A binder for small ribosomal subunit protein bS6 faces a mixed chemical problem. The site is a set of strands and loops where oily and aromatic side chains lie among charged ones, and covering it means displacing water from both kinds. The binder here is a nanobody, and residues are numbered sequentially along each chain, not by an antibody scheme.

Target sequence: MRHYEAMILLTPELNDEQVEATLSRYQKVIQDQGGTVHEAGLWEKGRRPLAYPIRKKTEGIYLLMQFEAEAETPKELDRLLRIDDVVLRHIVLRQDPHEE

Starting nanobody: EVQLVESGGGLVKPGGSLRLSCAASGFTLSRYFMAWFRQAPGKEREFVSAIITDELTLQARSVKGRFTISRDNAKNSLYLQMNSLRAEDTAVYYCAAREGSIFAILRGEYLYWGQGTLVTVSS

Modelled complex:
């Protein structure tokens, strides 16, 4: 098991229920593959201005997750995030366990 | 080893602008996330803005698009362009850096810190 962090920037067009459903869906991806989600949620509530337009959007919604998983899980997560139309940007990072 | 030195603070009238700079040394570019924090007298240090990648930046709700974070990797420098300044922006502004953790940089945990630069917004 390795430690990972993810930041996911969502389209501002989702309502609160859709945002929570999206977050839950990605948590389930991790859990179904034997991973453990330690923290998941919005960084701060509401939409945030972007530094530049992405797909003509000038705002977005930031999600954060911290989890432990086998190496295949962040690879699958990254694949799903790339094809999800509501995801404007994402990053998945591996953590060094000794830094935590 | 990592050293961060802020500059560009000063006295400015409400509605004015300032550009803060943070010179980094001992810094390698590969895994560091950078941020600005501020601390007003009698208050806790609060997050202002972070740069995770050149394509992924964050800003606190309190600055509402008035501040723009940027960096120049060739100069090892971080910047904060502050526009439409208000009295409540008065604080000591700190540059911070963290290798490899988004949660750490956003929470102000185990960061390298500069000594700070004072910004005063007053009539």
């Amino acid at each position: 098991m390795r430690h990972y962090e993810a930041m996911i920037l969502l389209t501002p067009e989702l309502n609160d229920e859709q945002v929570e459903a999206t977050l839950s869906r990605y948590q389930k991806v991790i859990q179904d593959q034997g991973g453990t989600v330690h923290e998941a949620g919005l960084w701060e509530k509401g939409r945030r201005p972007l530094a530049y337009p992405i797909r003509k959007k000038t705002e977005g919604i930031y999600l954060l997750m911290q989890f432990e998983a086998e190496a295949e899980t962040p690879k699958e997560l990254d694949r799903l995030l790339r094809i999800d139309d509501v995801v404007l940007r994402h990053i998945v990072l591996r953590q060094d366990p000794h830094e935590e | 080893e990592v050293q961060l030195v802020e500059s560009g603070g000063g006295l400015v009238k409400p509605g004015g602008s300032l550009r803060l700079s943070c010179a980094a040394s001992g810094f390698t570019l590969s895994r560091y996330f950078m941020a600005w924090f501020r601390q007003a007298p009698g208050k806790e240090r609060e997050f202002v803005s972070a740069i995770i990648t050149d394509e992924l930046t964050l800003q606190a709700r309190s600055v509402k698009g008035r501040f723009t974070i940027s960096r120049d990797n060739a100069k090892n420098s971080l910047y904060l362009q502050m526009n439409s300044l208000r009295a409540e922006d008065t604080a000591v502004y700190y540059c911070a850096a963290r290798e490899g953790s988004i949660f750490a940089i956003l929470r102000g945990e185990y960061l390298y810190w500069g000594q700070g630069t004072l910004v005063t917004v007053s009539s």

All structures and binding changes come from a model's prediction of each variant's interface, not from measurement. Each step makes replacements in the reference, the best nanobody so far, which at first is the starting design.

Problem 1. Would I102E with F103Y, both in CDR3, help or hurt the interaction with the target?

Solution. Hurt, and badly, the model predicts. In the reference, both residues hydrogen-bond through the backbone to target E5. I102 rests on target M7 and L93, and F103 on target E5, E39, L64, M65 and Q66. The variant cannot be placed reliably. Burying a charge among oily side chains is a plausible cause, though the tyrosine may contribute.

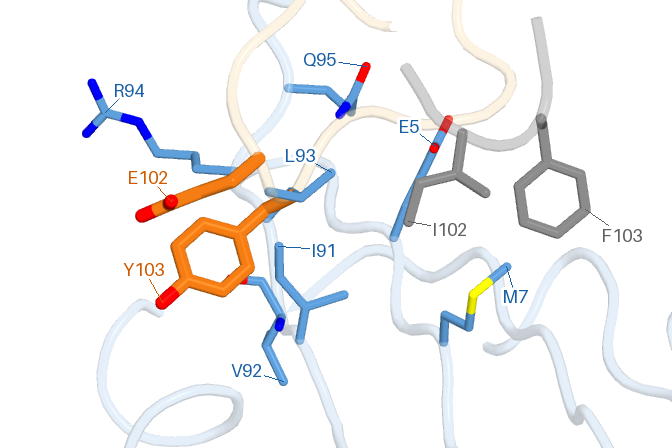
F103Y and I102E laid onto the reference pose near target E5, M7 and L93, with old side chains gray, new ones orange and target residues blue. Each close-up shows one of several predicted models, with close polar atoms joined by dashes; the text counts only contacts that most of the models share.

Problem 2. Does T57L in CDR2, with F103P in CDR3, sacrifice binding strength?

Solution. Yes, much of the predicted strength goes. The binder's T57 has a backbone hydrogen bond to target Y62, and F103 has one to target E5, but the variant finds no dependable pose. Proline lacks both an aromatic ring and a backbone NH, which could explain the loss, although T57L is not tested separately.

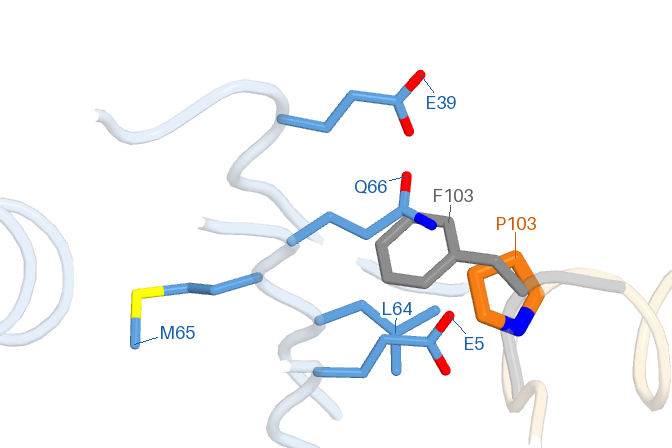
F103P with target E5, E39, L64, M65 and Q66.

Problem 3. With D54S in CDR2 and L106Y in CDR3, does the nanobody still hold onto the target as well as before?

Solution. No, it is expected to hold on far less well. Beforehand, D54 only grazes target Y52, while L106 lies against target W43. Afterward, the binding position is uncertain. Tyrosine may be too bulky beside the tryptophan, but either replacement could be responsible.

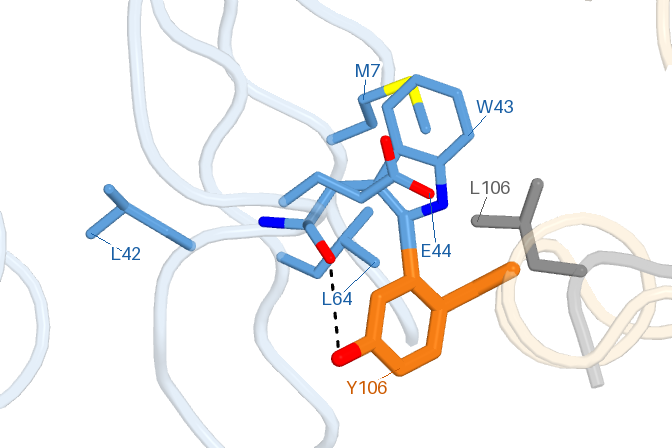
L106Y near target M7, W43, E44 and L64.

Problem 4. Would E99S with Y110G, both in CDR3, help or hurt?

Solution. Help, by prediction, and this variant becomes the reference. Neither original residue touches the target consistently. The new serine just brushes the target's own E99, the glycine makes no lasting contact, and binder E55 loses its salt bridge to target R89. Removing one of two nearby acids may ease repulsion, but the contacts do not really explain the gain.

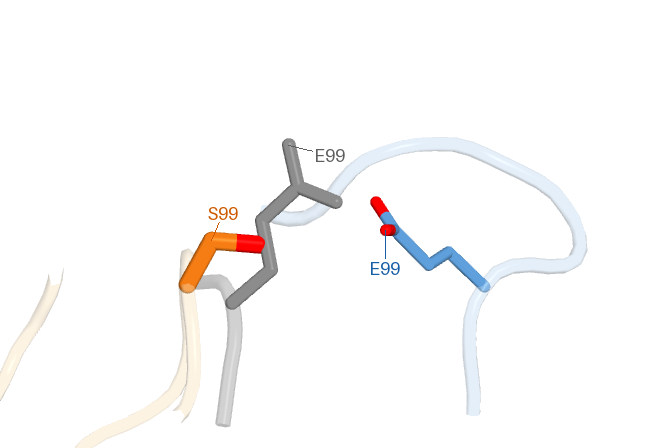
The binder's E99S beside the target's E99.

Problem 5. Does E55R in CDR2, with L106M in CDR3, sacrifice binding strength?

Solution. Yes, computed strength falls. R55 keeps the backbone hydrogen bond to target Y52 and adds one to target R89, but it also presses a positive side chain against that arginine. M106 retains target W43 and reaches target L64. Repulsion may outweigh the extra contacts, or flexible methionine may fit less well than leucine.

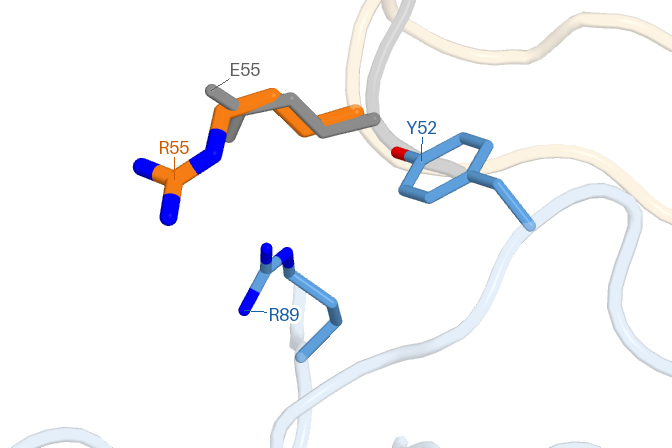
E55R with target Y52 and R89.

Problem 6. Does the variant with G100H and L106F, both in CDR3, hold on as well as the reference?

Solution. No, its modelled hold is weaker. Position 100 trades a backbone hydrogen bond to target Q95 for packing against target D96. F106 touches target M7 and L64 as well as W43. The lost bond or crowding by the new rings could account for the decline, despite the wider contact.

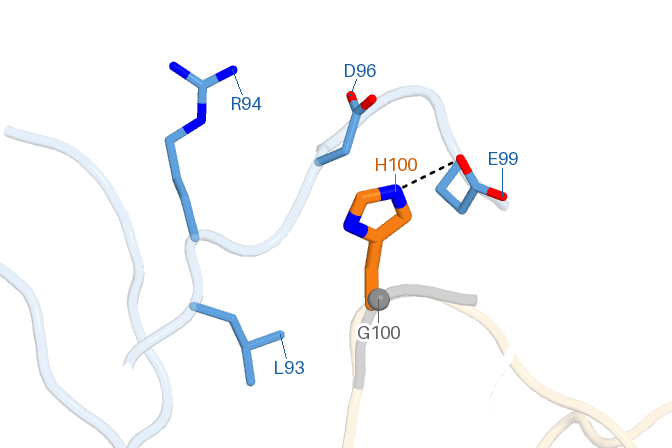
G100H near target L93, R94, D96 and E99.

Problem 7. Would F103L alone, in CDR3, help or hurt?

Solution. Hurt, by a large predicted margin. Leucine keeps the backbone hydrogen bond to target E5 and still meets target L64 and Q66, but the packing against E5, E39 and M65 disappears. The smaller, branched side chain apparently cannot cover the surface that a flat ring spans, so being hydrophobic is not enough here.

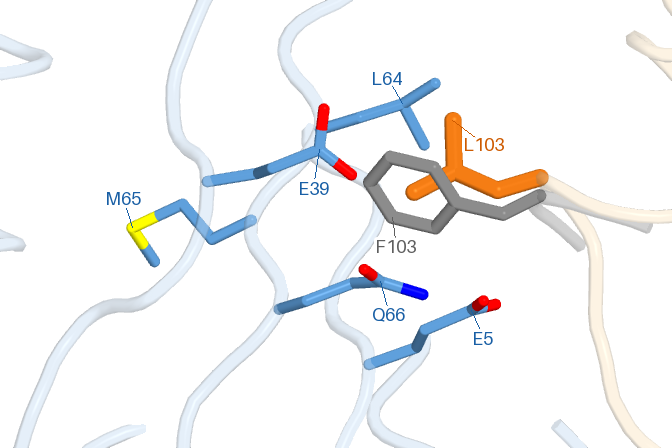
F103L with target E5, E39, L64, M65 and Q66.

Problem 8. Does D54L in CDR2, with I102W in CDR3, cost binding strength?

Solution. Yes, the predicted cost is heavy. L54 gives up a backbone hydrogen bond to target Y52. W102 keeps isoleucine's contacts and spreads onto target E5 and L64. Some contacts form elsewhere, but binder I52, L56 and T57 lose theirs with target I91, L9 and Y62, respectively. The large indole may be accommodated at the expense of the fit around CDR2.

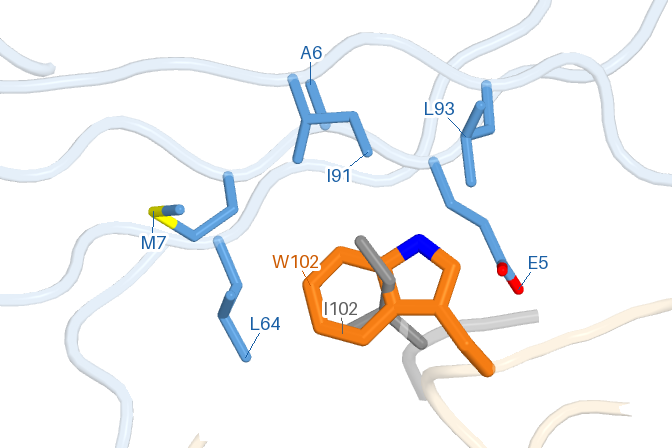
I102W among target E5, M7, L64, I91 and L93.

Problem 9. With L106Y and R107Y in CDR3, does the nanobody hold on as well as before?

Solution. No, its computed hold is far weaker. In the reference, L106 leans on target W43 and R107 forms a salt bridge with target E39. The variant has no trustworthy placement. Added bulk at 106 and lost charge at 107 are both reasonable suspects.

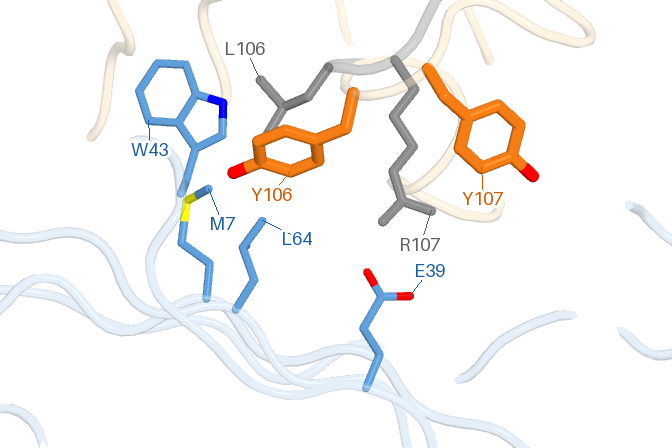
L106Y and R107Y laid onto the reference pose, with target M7, E39, W43 and L64.

Problem 10. Would L106E alone, in CDR3, help or hurt?

Solution. Hurt, severely, in the model. Glutamate still lies against target W43, but brings a negative charge close to target E44. A restored salt bridge from binder E55 to target R89 and a new contact from I102 to target L64 do not compensate. This spot probably suits an uncharged, oily side chain.

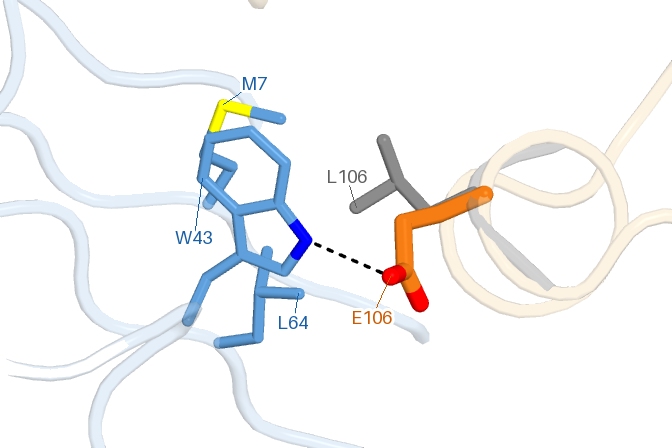
L106E with target M7, W43 and L64.

Problem 11. Does F33M in CDR1, with R107Y in CDR3, sacrifice binding strength?

Solution. Yes, predicted strength drops sharply. The pair removes the ring that touches target L93 and the charge that pairs with target E39, and the model cannot settle on a pose. R107Y also appears in step 9, which suggests that the salt bridge matters, though neither step isolates it.

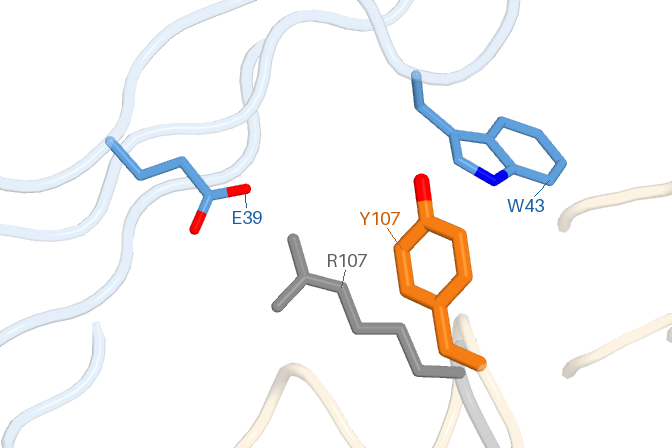
R107Y laid onto the reference pose, beside target E39 and W43.

Problem 12. Does the variant with F33L in CDR1 and G100N in CDR3 still hold on as well?

Solution. Yes, and it is predicted to hold even better, so it becomes the reference. L33 lets go of target L93. In place of glycine's backbone hydrogen bond to target Q95, N100 nestles against Q95 and D96 and hydrogen-bonds to the D96 backbone. Binder E55 regains its salt bridge to target R89, and Q59 gains a backbone hydrogen bond to target R48. A small amide plausibly suits the polar loop it meets, but the credit belongs to the pair.

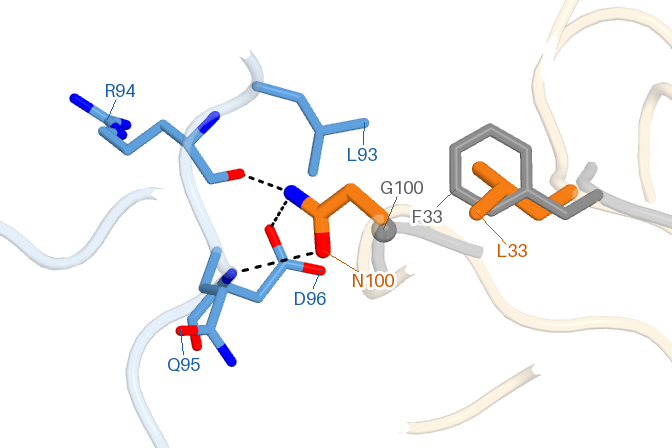
G100N and F33L with target L93, R94, Q95 and D96.

Problem 13. Would Q59I in CDR2, with F103E in CDR3, help or hurt?

Solution. Neither, really: predicted binding is about the same, and the reference stays. I59 keeps the backbone bond to target R48 and adds packing against target P49 and A51. E103 covers less than the ring and sits near the like charge of target E5, but keeps its backbone bond there and hydrogen-bonds to target Q66. The salt bridges of binder E55 and R107 are lost, as is the bond from S101 to target E5. The new contacts may offset these losses, so glutamate alone cannot be assumed harmless.

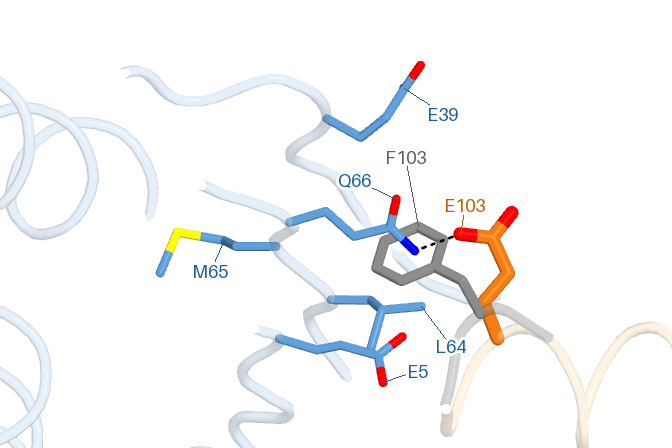
F103E with target E5, E39, L64, M65 and Q66.

Problem 14. Does L58P, in CDR2, sacrifice binding strength?

Solution. No, predicted strength improves, and this is the new reference. Proline touches the same target residues as leucine: M7, W43 and Y62. Binder L56 now reaches target H90 and L106 reaches target L64, while I52 leaves target I91 and T57 loses its backbone bond to target Y62. Proline's compact ring often sits well against aromatics, and it may also hold the loop in a favorable shape.

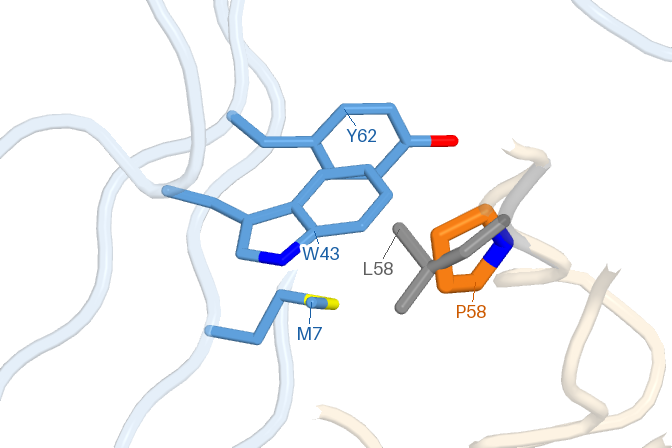
L58P with target M7, W43 and Y62.

Problem 15. With R98K and Y112H in CDR3, does the nanobody still hold on as well?

Solution. Yes, about as well by prediction, and the reference is unchanged. Neither position has a persistent target contact before or after, which is consistent with so little effect.

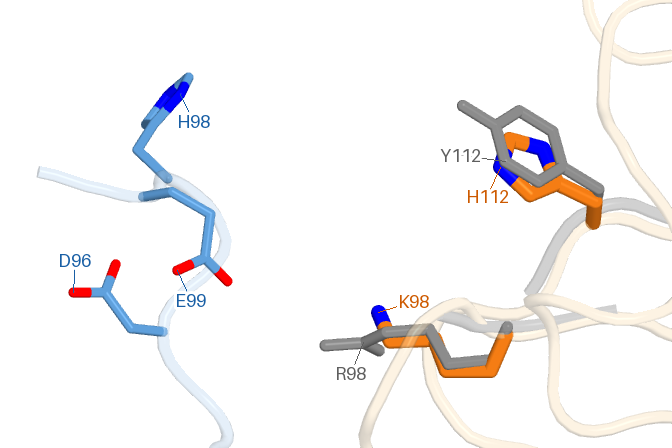
R98K and Y112H with the target's D96, H98 and E99.

Problem 16. Would P58M in CDR2, with N100K in CDR3, help or hurt?

Solution. Hurt, according to the model. M58 still meets target M7, W43 and Y62, but the surrounding contact changes of step 14 are reversed. N100, which by now only skims target L93 through D96, gives way to a lysine with a backbone hydrogen bond to target Q95. Losing proline's rigidity is a plausible cause, though lysine may share the blame.

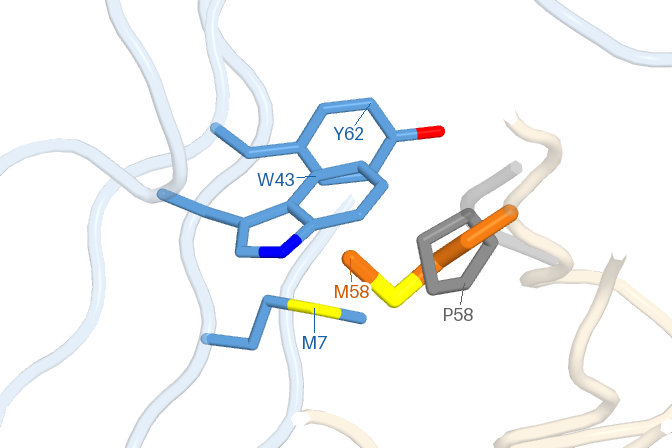
P58M with target M7, W43 and Y62.

Problem 17. Does P58Y in CDR2, with I102D in CDR3, sacrifice binding strength?

Solution. Yes, modelled strength falls steeply, and the pose changes. D102 loses isoleucine's contacts with target E5, M7 and L93 and scarcely reaches target R89. Y58 now lies on target E5, M7, W43 and L93, hydrogen-bonding to E5 and Q95. As in step 1, an acid at 102 seems ill suited to the oily patch, although the larger ring at 58 could also drive the shift.

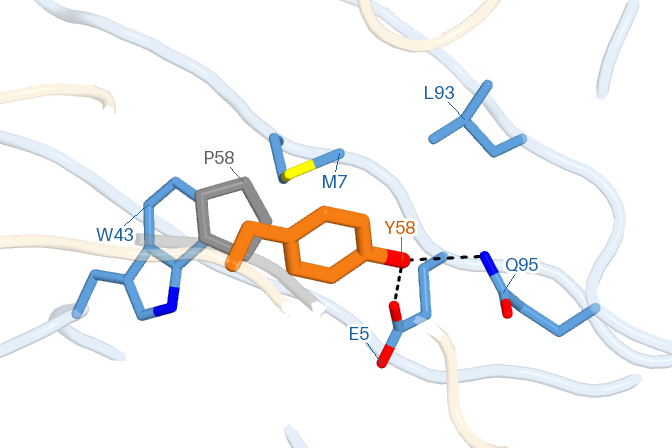
P58Y with the old binder laid onto the new pose, near target E5, M7, W43, L93 and Q95.

Problem 18. Does the D54F variant, altered in CDR2, hold on as well as before?

Solution. Yes, its expected hold is about equal, and the reference stays. The backbone hydrogen bond to target Y52 gives way to a glancing touch, while framework R61 gains packing against target R48. This tolerance at 54 hints that the partner replacements matter more in steps 3 and 8.

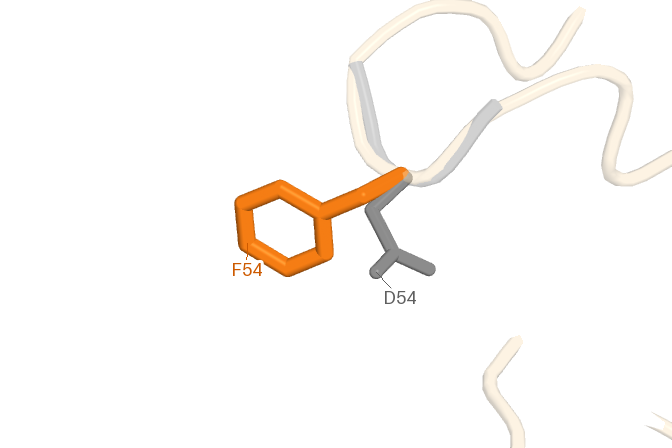
D54F, with no target residue close enough to be drawn.

The best design overall is the variant from step 14, which carries F33L, L58P, E99S, G100N and Y110G. Its predicted binding is far better than that of the start, and its interface is modelled with confidence.

Final nanobody: EVQLVESGGGLVKPGGSLRLSCAASGFTLSRYLMAWFRQAPGKEREFVSAIITDELTPQARSVKGRFTISRDNAKNSLYLQMNSLRAEDTAVYYCAARSNSIFAILRGEGLYWGQGTLVTVSS

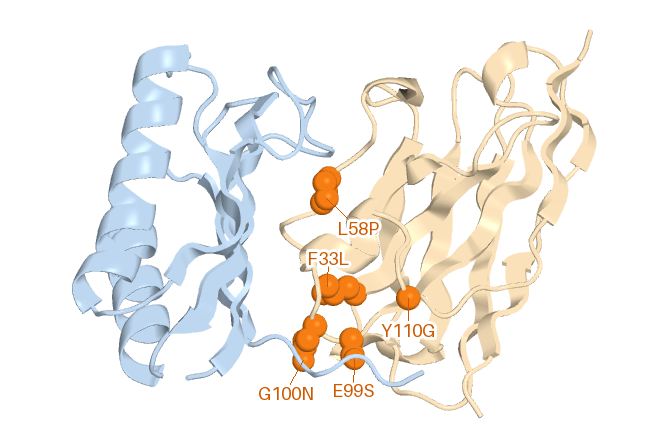
The whole final complex, with the target pale blue, the binder pale orange and side chains that differ from the start as orange spheres.

The predictions favor a binder that covers the target's strands with closely fitted hydrophobic side chains. In CDR3, that means isoleucine at 102 over target M7 and L93, phenylalanine at 103 across target E5, E39 and L64 through Q66, and leucine at 106 against target W43 and L64. In CDR2, it means leucine at 56 on target M7, L9 and R89 through I91, and proline at 58 among target M7, W43 and Y62. Framework F47 also lies against that tryptophan.

Around this core they favor complementary polar groups: binder E55 opposite target R89, R107 opposite target E39, and S101 hydrogen-bonded to target E5. The replacements at 99 and 110, and those at 33 and 100, are supported only as pairs. Binder positions 54, 98 and 112 appear to allow some latitude.

The clearest things to avoid are leucine at 103 and an acid at 106. Paired replacements also argue against an acid or tryptophan at 102, proline at 103, aromatic rings at 106, tyrosine at 107, larger side chains at 58 and a positive charge at 55. On this surface, predicted binding seems to depend more on matching shape and charge than on adding contacts.